# Minibinder substitutions against an Aquificota thioesterase domain-containing protein

The target was a thioesterase domain-containing protein from Aquificota.

Target sequence: MIYSRKVFFYETDAQGIVHHSNYPRYFEEARGYFLEKNGLPYEKVRDELKLDVVLLELIVKYKKFLKFGDIFYIKMYPKVLNKYFFKFEYILTNQNNNIICTGETKHCFVKKENKKMLSIPKEFLRIIEQNTIR

Starting minibinder: NSHKTKSATASLRVPVGNGRTWHFKATLEKDGDELTFRFKVYDDNGDPIDFSDHEPPDSSETERAVAALLRKLLKEIENQ

Predicted structure:
Amino acid sequence: MIYSRKVFFYETDAQGIVHHSNYPRYFEEARGYFLEKNGLPYEKVRDELKLDVVLLELIVKYKKFLKFGDIFYIKMYPKVLNKYFFKFEYILTNQNNNIICTGETKHCFVKKENKKMLSIPKEFLRIIEQNTIR
Amino acid sequence: NSHKTKSATASLRVPVGNGRTWHFKATLEKDGDELTFRFKVYDDNGDPIDFSDHEPPDSSETERAVAALLRKLLKEIENQ
């Protein structure tokens, strides 16, 4: 599963360099794409299941940078940790297949109504297990 | 020293609507040309949220905290 798009002008500074704070947001975009491609778009999670997906941990390793006009590609690798927690690993490359950054995020689900943490929904467990790399 | 490692740590406390707070803690480590940013959410007592029934923050609060802490730590590393 690969998410990709072109860097937008407003994501860059005066030198055309993407600021470090944009990369966690690129990972967020990749998560949304993954969920949508697997039939569980964020809108369905929010509006039908009445759930929110919470970010608990984030690691970003910055190796190089993106520039205005670059195309980035994110490969995403999901993993179930236990009945409550799951994670994604990310490899972000540019159009020349150079590794720009890598990352990892840890998540859980909460009920929107009362903020109580829930076990991972069965539908979501199936999606993660189908996409887990061994 | 021949090691070119720099690091900075910061935290942010964000109130929740029920009188509790979330603790967001982050570190930024620079080793040569590579940066590693680490962020984690802790409960009111400063314990990690892991394998337990906690009240974690909502997604928008966590995303804002990540951006704020990353910007702060980048500035601090530049000033070392």
């Amino acid at each position: 599963m690969i998410y990709s798009r072109k860097v937008f002008f407003y994501e860059t500074d005066a030198q055309g360099i993407v600021h470090h704070s944009n990369y966690p947001r690129y990972f967020e975009e990749a998560r949304g794409y993954f969920l949508e491609k697997n039939g569980l778009p964020y809108e369905k999670v929010r509006d039908e299941l009445k759930l929110d997906v919470v970010l608990l941990e984030l690691i970003v390793k910055y190796k190089k940078f993106l520039k205005f006009g670059d195309i980035f590609y994110i490969k995403m690798y999901p993993k179930v940790l236990n009945k409550y927690f799951f994670k994604f690993e990310y490899i972000l490359t540019n159009q020349n297949n150079n590794i720009i950054c890598t990352g990892e995020t840890k998540h859980c689900f909460v009920k929107k109504e009362n903020k109580k943490m829930l076990s991972i929904p069965k539908e979501f467990l199936r999606i993660i297990e189908q996409n887990t790399i061994r | 020293n021949s090691h070119k490692t720099k690091s900075a740590t910061a935290s942010l406390r964000v109130p929740v609507g029920n009188g509790r707070t979330w603790h967001f803690k982050a570190t930024l480590e620079k080793d040569g040309d590579e940066l590693t940013f680490r962020f984690k959410v802790y409960d009111d007592n400063g314990d990690p949220i892991d394998f337990s029934d906690h009240e974690p923050p909502d997604s928008s609060e966590t995303e804002r905290a990540v951006a704020a802490l990353l910007r702060k730590l980048l500035k601090e590393i530049e000033n070392q």

Every structure and binding outcome here was computed, and none was measured experimentally.

## Trial 1: L35M/S59N

The binder bearing L35M/S59N was predicted to stick to the target better than the starting design. Met35, on the binder's third strand, kept leucine's contacts with target His20 and Tyr62. In the binder's helix, Ser59 had only grazed the target, whereas Asn59 lay against target Val53 and Val54 and hydrogen-bonded to Asp52 and the Leu55 backbone. The longer polar side chain may explain the gain, though neither substitution was tested alone. Both were carried forward in the parent, meaning the best design so far.

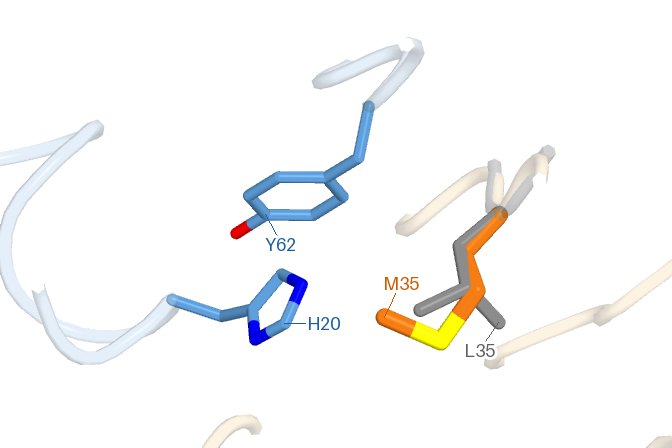
L35M is shown with the old side chain in gray, the new one in orange, and target His20 and Tyr62 in blue. Only one of the repeated predictions is pictured each time, with dashes for its possible hydrogen bonds; only those that persist from model to model count as bonds in the text.

## Trial 2: E34K/L70K

Compared with the parent, the E34K/L70K variant was predicted to bind more weakly. Binder Glu34 had formed a salt bridge with target Lys63, which a lysine could not replace. Binder Lys70 traded leucine's packing against target Ser21 and Pro24 for a hydrogen bond to Tyr62. Either loss could have contributed, and the parent stayed.

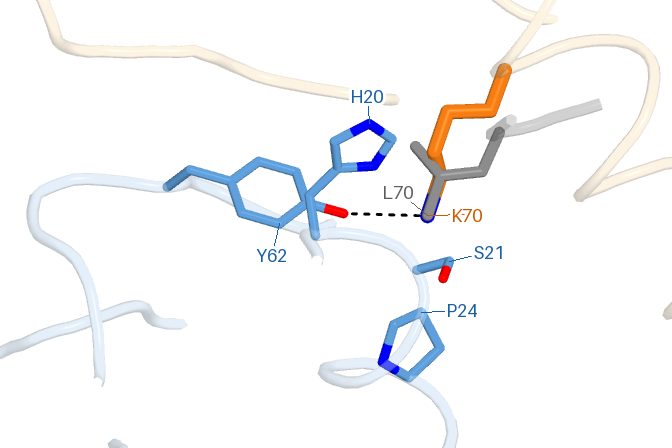
L70K is shown with target His20, Ser21, Pro24 and Tyr62.

## Trial 3: F51I/L70E

The modelled grip of the F51I/L70E variant neither tightened nor loosened, so the parent was retained. Binder Ile51 lost phenylalanine's contact with target Tyr84, while nearby Ile49 reached target Phe85 and Asp50 paired with target Lys106, perhaps compensating. Binder Glu70 made the same trade as Lys70 had, which hints that the charge reversal at 34 was the costlier part of trial 2.

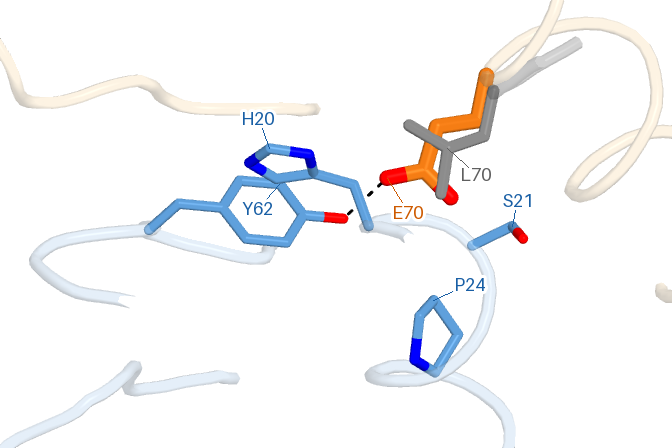
L70E is shown with target His20, Ser21, Pro24 and Tyr62.

## Trial 4: R38E/E55P

Under R38E/E55P, predicted affinity held steady. Binder Glu38 still touched target Ile59 and removed arginine's like-charge approach to target Lys61. In the binder's loop, Pro55 settled against target Lys115, which glutamate had only brushed. These seemingly helpful changes brought no net gain and were not kept.

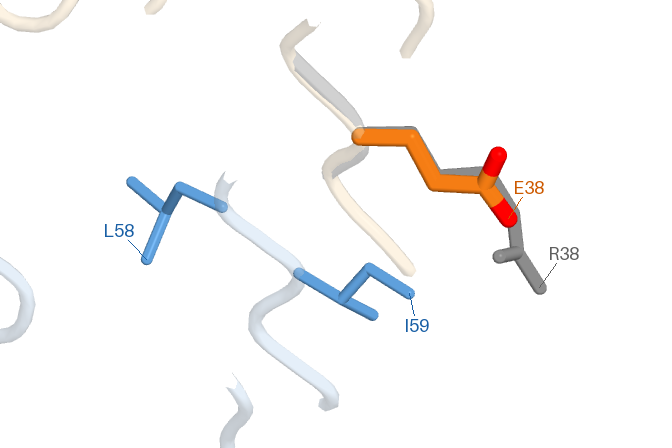
R38E is shown with target Leu58 and Ile59.

## Trial 5: M35Y/F37W

The binder bearing M35Y/F37W was predicted to stick less well than the parent. Both strand residues kept their backbone hydrogen bonds, and Trp37 still covered target Leu58 and Val60. However, binder Tyr35 lost methionine's contact with target His20, and binder Asn59 slipped off target Val53 and Val54. The larger rings may have shifted the fit, and the pair was dropped.

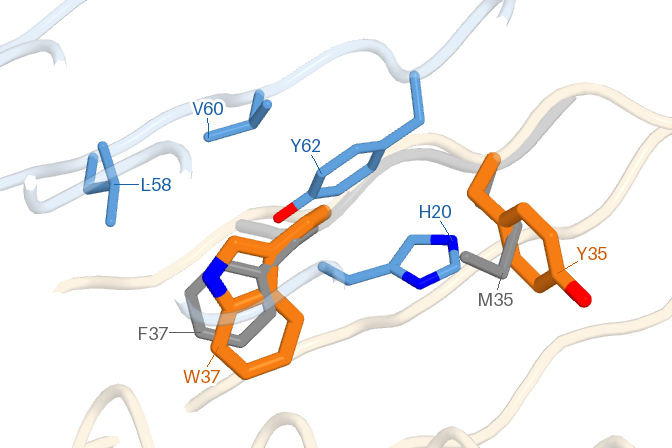
M35Y and F37W are shown with target His20, Leu58, Val60 and Tyr62.

## Trial 6: F51P/P57L

Against the parent, the F51P/P57L variant was predicted to bind more tightly. In the binder's loop, Phe51 had touched target Tyr84, and Pro51 reached Phe85 and Met117 as well. Binder Pro57 had scarcely met target Val54, but Leu57 nestled against Val54, Leu56 and Val110 and formed a backbone hydrogen bond with Lys115. Unlike proline, leucine has a backbone NH to donate.

Binder His54 also engaged target Met117, while binder Pro56 left its earlier hydrophobic contacts. The gain probably reflected a better-seated loop as a whole, and this variant became the parent.

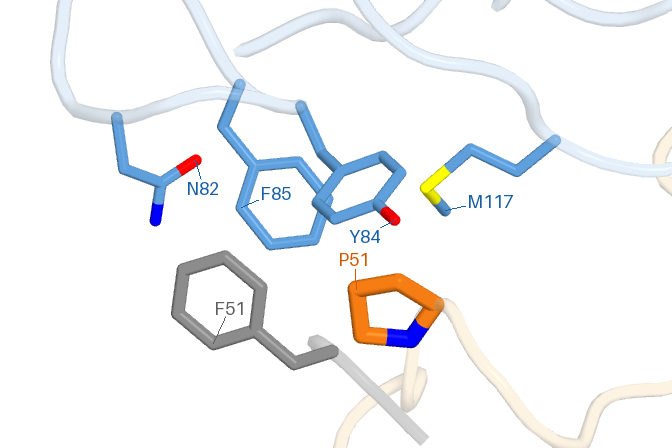
F51P is shown with target Asn82, Tyr84, Phe85 and Met117.

## Trial 7: K40R/T62I

The predicted grip of the K40R/T62I variant matched the parent's. Binder Arg40 preserved lysine's salt bridge with target Glu57, and binder Ile62 rested on target Leu55 as threonine had. Keeping the charge at one site and the branched shape at the other apparently sufficed, but the pair offered no advantage and was not adopted.

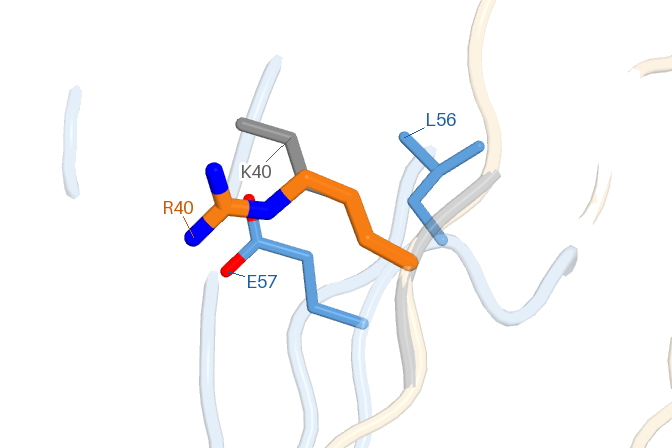
K40R is shown with target Leu56 and Glu57.

## Trial 8: F37Y/A67D

With F37Y/A67D, computed affinity stayed about level. Binder Tyr37 held on to target Leu58 and the backbone bond with Val60, but no longer packed against Val60. On the binder's helix, Asp67 made a salt bridge with target Arg25, where alanine had no steady contact. A gain and a loss may have cancelled, and the parent stood.

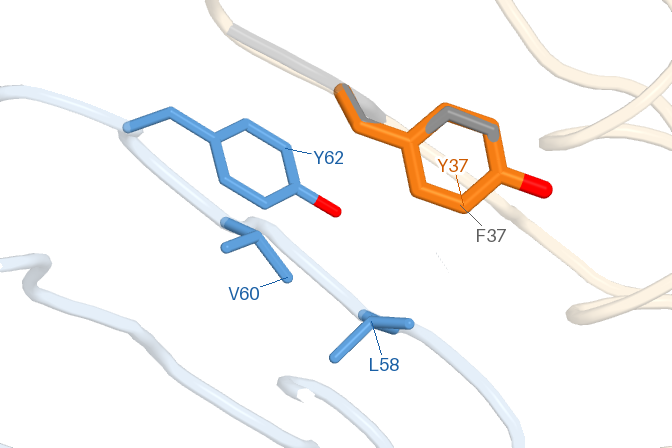
F37Y is shown with target Leu58, Val60 and Tyr62.

## Trial 9: F37E/P56Y

The binder bearing F37E/P56Y was expected to stick less well than the parent and was set aside. Binder Glu37 hydrogen-bonded to target Tyr62 but gave up packing against Val60, and it put a charge beside nonpolar Leu58, a likely cost. Binder Tyr56 exchanged proline's packing along target Lys115 and Lys116 for a backbone bond to Lys115. The salt bridge from binder Glu34 to target Lys63 also disappeared.

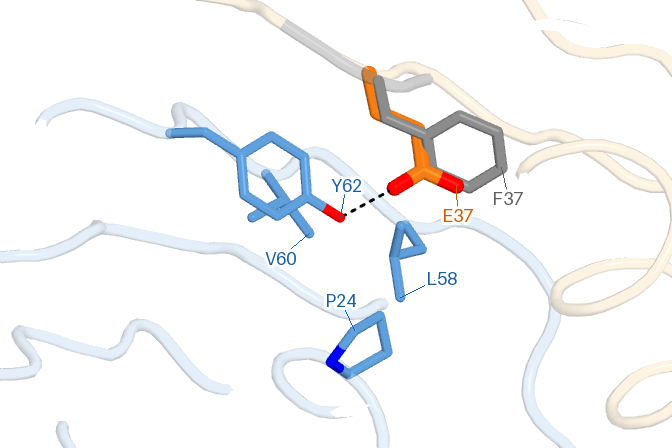
F37E is shown with target Pro24, Leu58, Val60 and Tyr62.

## Trial 10: N59L/T62F

Relative to the parent, the N59L/T62F variant was predicted to bind far more weakly. Binder Leu59 still touched target Val54, but lost Val53 and asparagine's hydrogen bond to the Leu55 backbone. Binder Phe62 remained against target Leu55, while binder His54 came away from target Lys116 and Met117. Losing a polar anchor while adding bulk nearby may have unseated the loop. Neither substitution was kept.

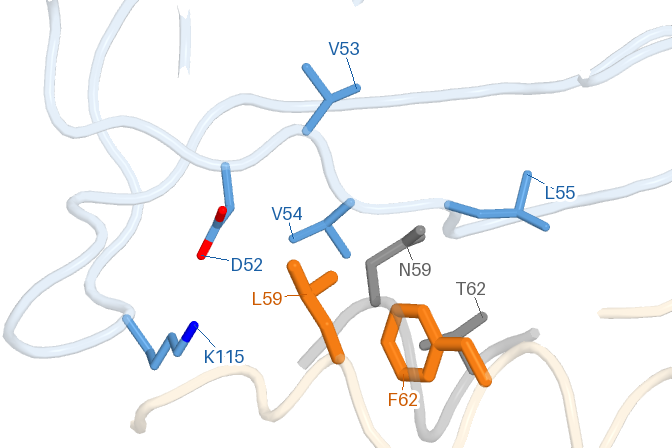
N59L and T62F are shown with target Asp52, Val53, Val54, Leu55 and Lys115.

## Trial 11: P51D/D58K

The modelled grip of the P51D/D58K variant loosened, leaving the parent in place. Binder Asp51 only skimmed target Phe85, where proline had fitted against Tyr84, Phe85 and Met117. Binder Lys58 lost aspartate's salt bridge with target Lys115. A carboxylate suits a hydrophobic patch poorly and neighboring lysines repel, so both substitutions were plausible causes.

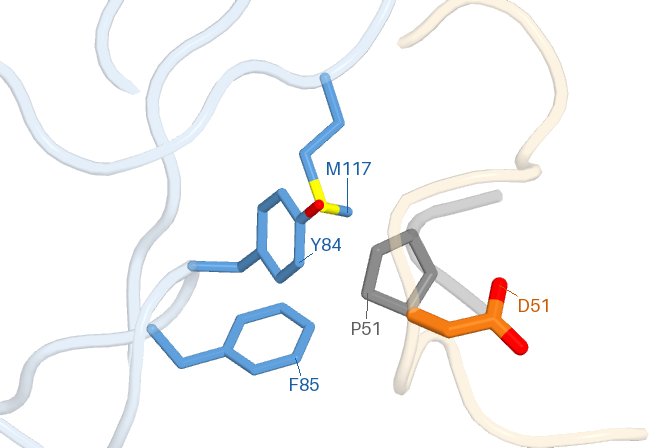
P51D is shown with target Tyr84, Phe85 and Met117.

## Trial 12: F39T/K40S

Under F39T/K40S, predicted affinity went down. Binder Thr39 hydrogen-bonded to the backbone of target Leu58 but lacked phenylalanine's packing there, and binder Ser40 could not form the salt bridge with target Glu57. The backbone bond between binder Val41 and target Leu56 went too, suggesting that the larger side chains had helped hold the strands together. The pair was discarded.

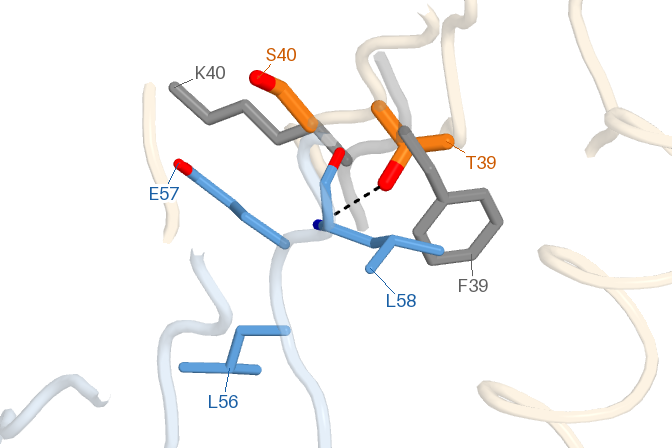
F39T and K40S are shown with target Leu56, Glu57 and Leu58.

## Trial 13: H54S/L57F

The binder bearing H54S/L57F was predicted to hold the target less well than the parent, which was retained. Binder Ser54 made no lasting contact, whereas histidine had touched target Lys116 and Met117 and hydrogen-bonded to the Met117 backbone. Binder Phe57 kept target Val54 but lost Leu56, Val110 and the backbone bond to Lys115. Serine was probably too short, and the rigid ring a poor match for leucine's site.

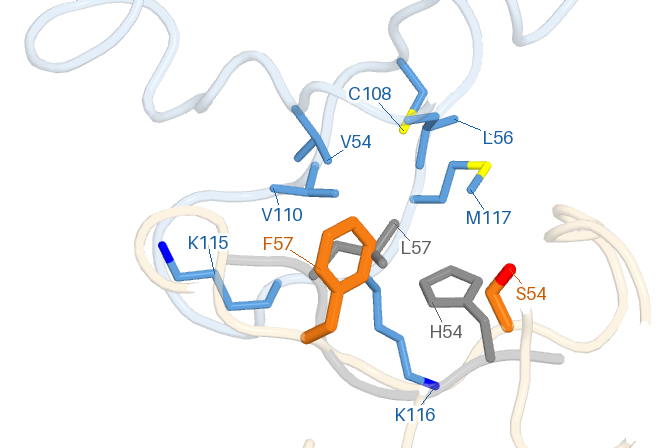
H54S and L57F are shown with target Val54, Leu56, Cys108, Val110, Lys115, Lys116 and Met117.

## Trial 14: T62D/L74F

Set beside the parent, the T62D/L74F variant was predicted to bind much more weakly and was not kept. Binder Asp62 replaced threonine's packing against target Leu55 with a hydrogen bond to its backbone, bringing a charge next to a nonpolar residue. Binder Phe74 met target His20 as leucine had. Binder Glu34 and Thr36 lost packing against target Lys63 and Lys61, respectively, but the contacts did not fully explain so large a drop.

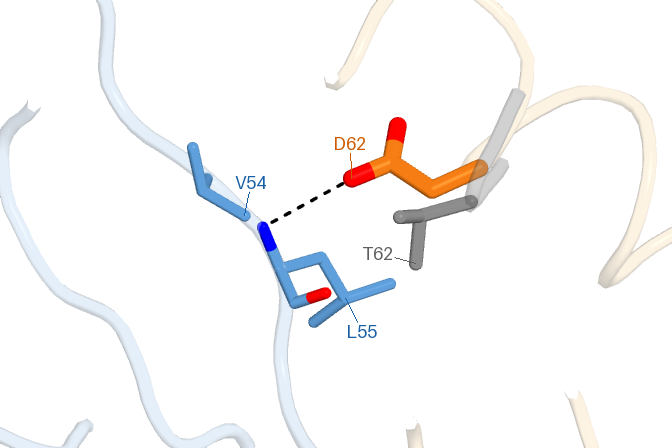
T62D is shown with target Val54 and Leu55.

## Trial 15: L57E/E63N

The predicted grip of the L57E/E63N variant loosened sharply. Binder Glu57 kept a hydrogen bond with target Lys115 but abandoned Val54, Leu56 and Val110, a patch ill suited to a charge. Binder Asn63 turned a like-charge approach to target Glu28 into a hydrogen bond, at the price of a salt bridge with Arg31. The lost hydrophobic packing seemed the likelier cause, though it was not isolated. The parent stayed.

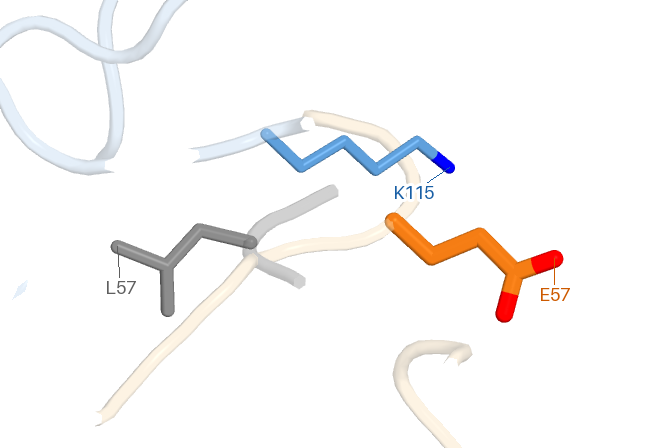
L57E is shown with target Lys115, with the old binder laid onto the new pose.

## Trial 16: T36W/L57I

With T36W/L57I, computed affinity fell, and the pair was dropped. Binder Trp36 added target Ile59 to threonine's contact with Lys61, and binder Glu34 switched its salt bridge from target Lys63 to Lys61. Binder Ile57 touched only target Val54 and lost the backbone bond to Lys115. Isoleucine branches closer to the backbone than leucine, so shape may matter here as well as hydrophobicity.

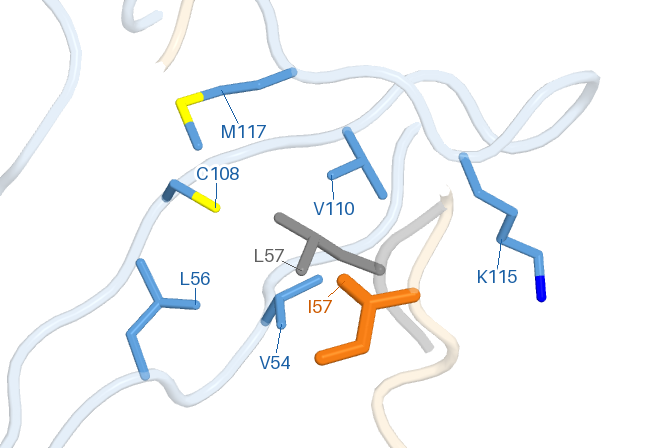
L57I is shown with target Val54, Leu56, Cys108, Val110, Lys115 and Met117.

## Trial 17: M35F/F37L

The binder bearing M35F/F37L was predicted to stick far less well than the parent and went no further. Binder Phe35 kept methionine's contacts with target His20 and Tyr62. The smaller binder Leu37 retained target Val60 but lost Leu58, and binder Arg38 left target Ile59. As in trial 5, a ring at 35 accompanied a decline, although these modest contact changes did not account for its size.

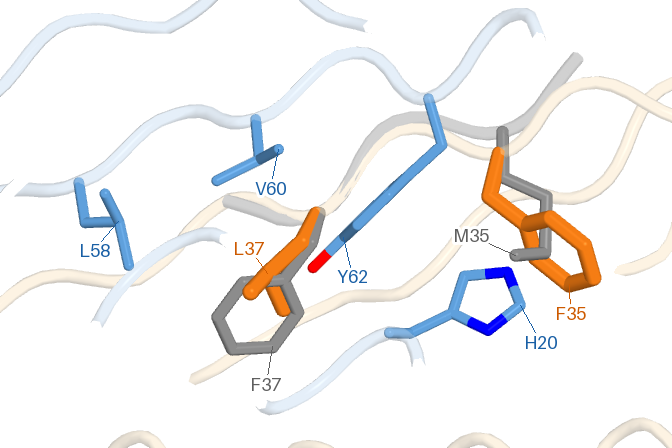
M35F and F37L are shown with target His20, Leu58, Val60 and Tyr62.

## Trial 18: R38A/E55D

The R38A/E55D variant and the parent were predicted to bind about equally, so the parent remained. Binder Ala38 shed both arginine's packing against target Ile59 and its proximity to positively charged Lys61. Binder Asp55, like glutamate, stayed at the fringe near target Lys116. Together with trial 4, this suggested that neither side chain contributed much.

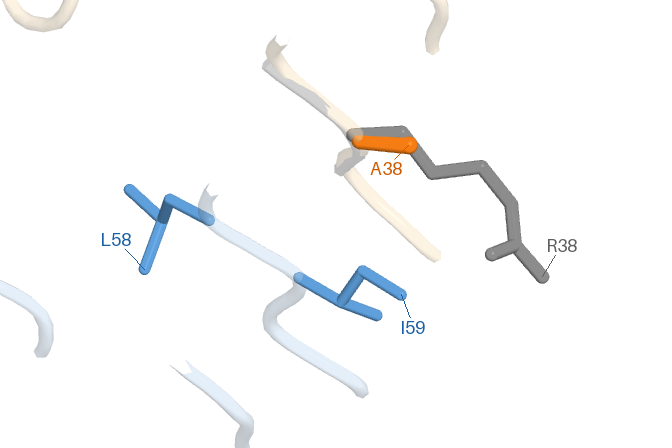
R38A is shown with target Leu58 and Ile59.

## Trial 19: E34V/F39V

The modelled grip of the E34V/F39V variant loosened, and it was not adopted. Binder Val34 touched target Lys61 but forfeited the salt bridge with Lys63. Binder Val39 kept the backbone bond with target Leu58 without phenylalanine's packing. Both losses echoed trials 2 and 12, suggesting that backbone pairing needed support from the side chains.

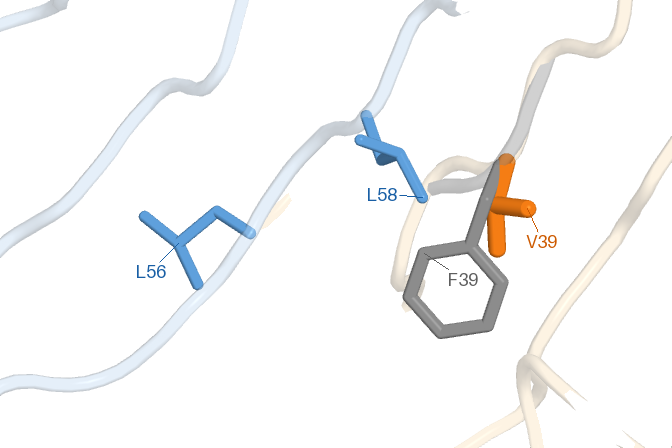
F39V is shown with target Leu56 and Leu58.

## The overall best design

The best design came from trial 6. It carried L35M/S59N/F51P/P57L and was predicted to bind better than the start, with a confidently modelled interface.

Final sequence: NSHKTKSATASLRVPVGNGRTWHFKATLEKDGDEMTFRFKVYDDNGDPIDPSDHEPLDNSETERAVAALLRKLLKEIENQ

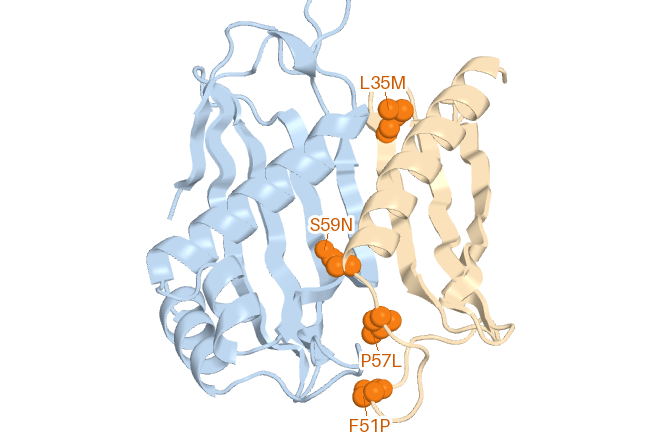
The final complex is shown with the target in pale blue, the binder in pale orange, and side chains that differ from the start as orange spheres.

## What the predictions favor against this target

Substitutions were always tested in pairs, so preferences at single positions are inferences.

The predictions favor a binder strand whose residues 35, 37, 39 and 41 pair through the backbone with target Tyr62, Val60, Leu58 and Leu56. The preferred side chains are methionine at 35, phenylalanine or tyrosine at 37, and phenylalanine at 39. An acid at binder 34 complements target Lys63, and lysine or arginine at binder 40 complements target Glu57.

In the binder's loop, they favor leucine at 57 against target Val54, Leu56 and Val110, and proline at 51 against target Tyr84, Phe85 and Met117. His54, Pro56 and Asp58 support this loop along target residues 115 to 117. In the binder's helix, they favor asparagine at 59 to hydrogen-bond with the backbone of target Leu55, and threonine or isoleucine at 62 to rest against that residue. Binder positions 38 and 55 appear tolerant.

The predictions argue against charges facing hydrophobic patches, as at binder 37, 51, 57 and 62, and against lysine at 34 or 58 opposite target lysines. Rings at 35 or 62, small residues at 39, and every tested replacement of Leu57 also accompanied weaker predicted binding.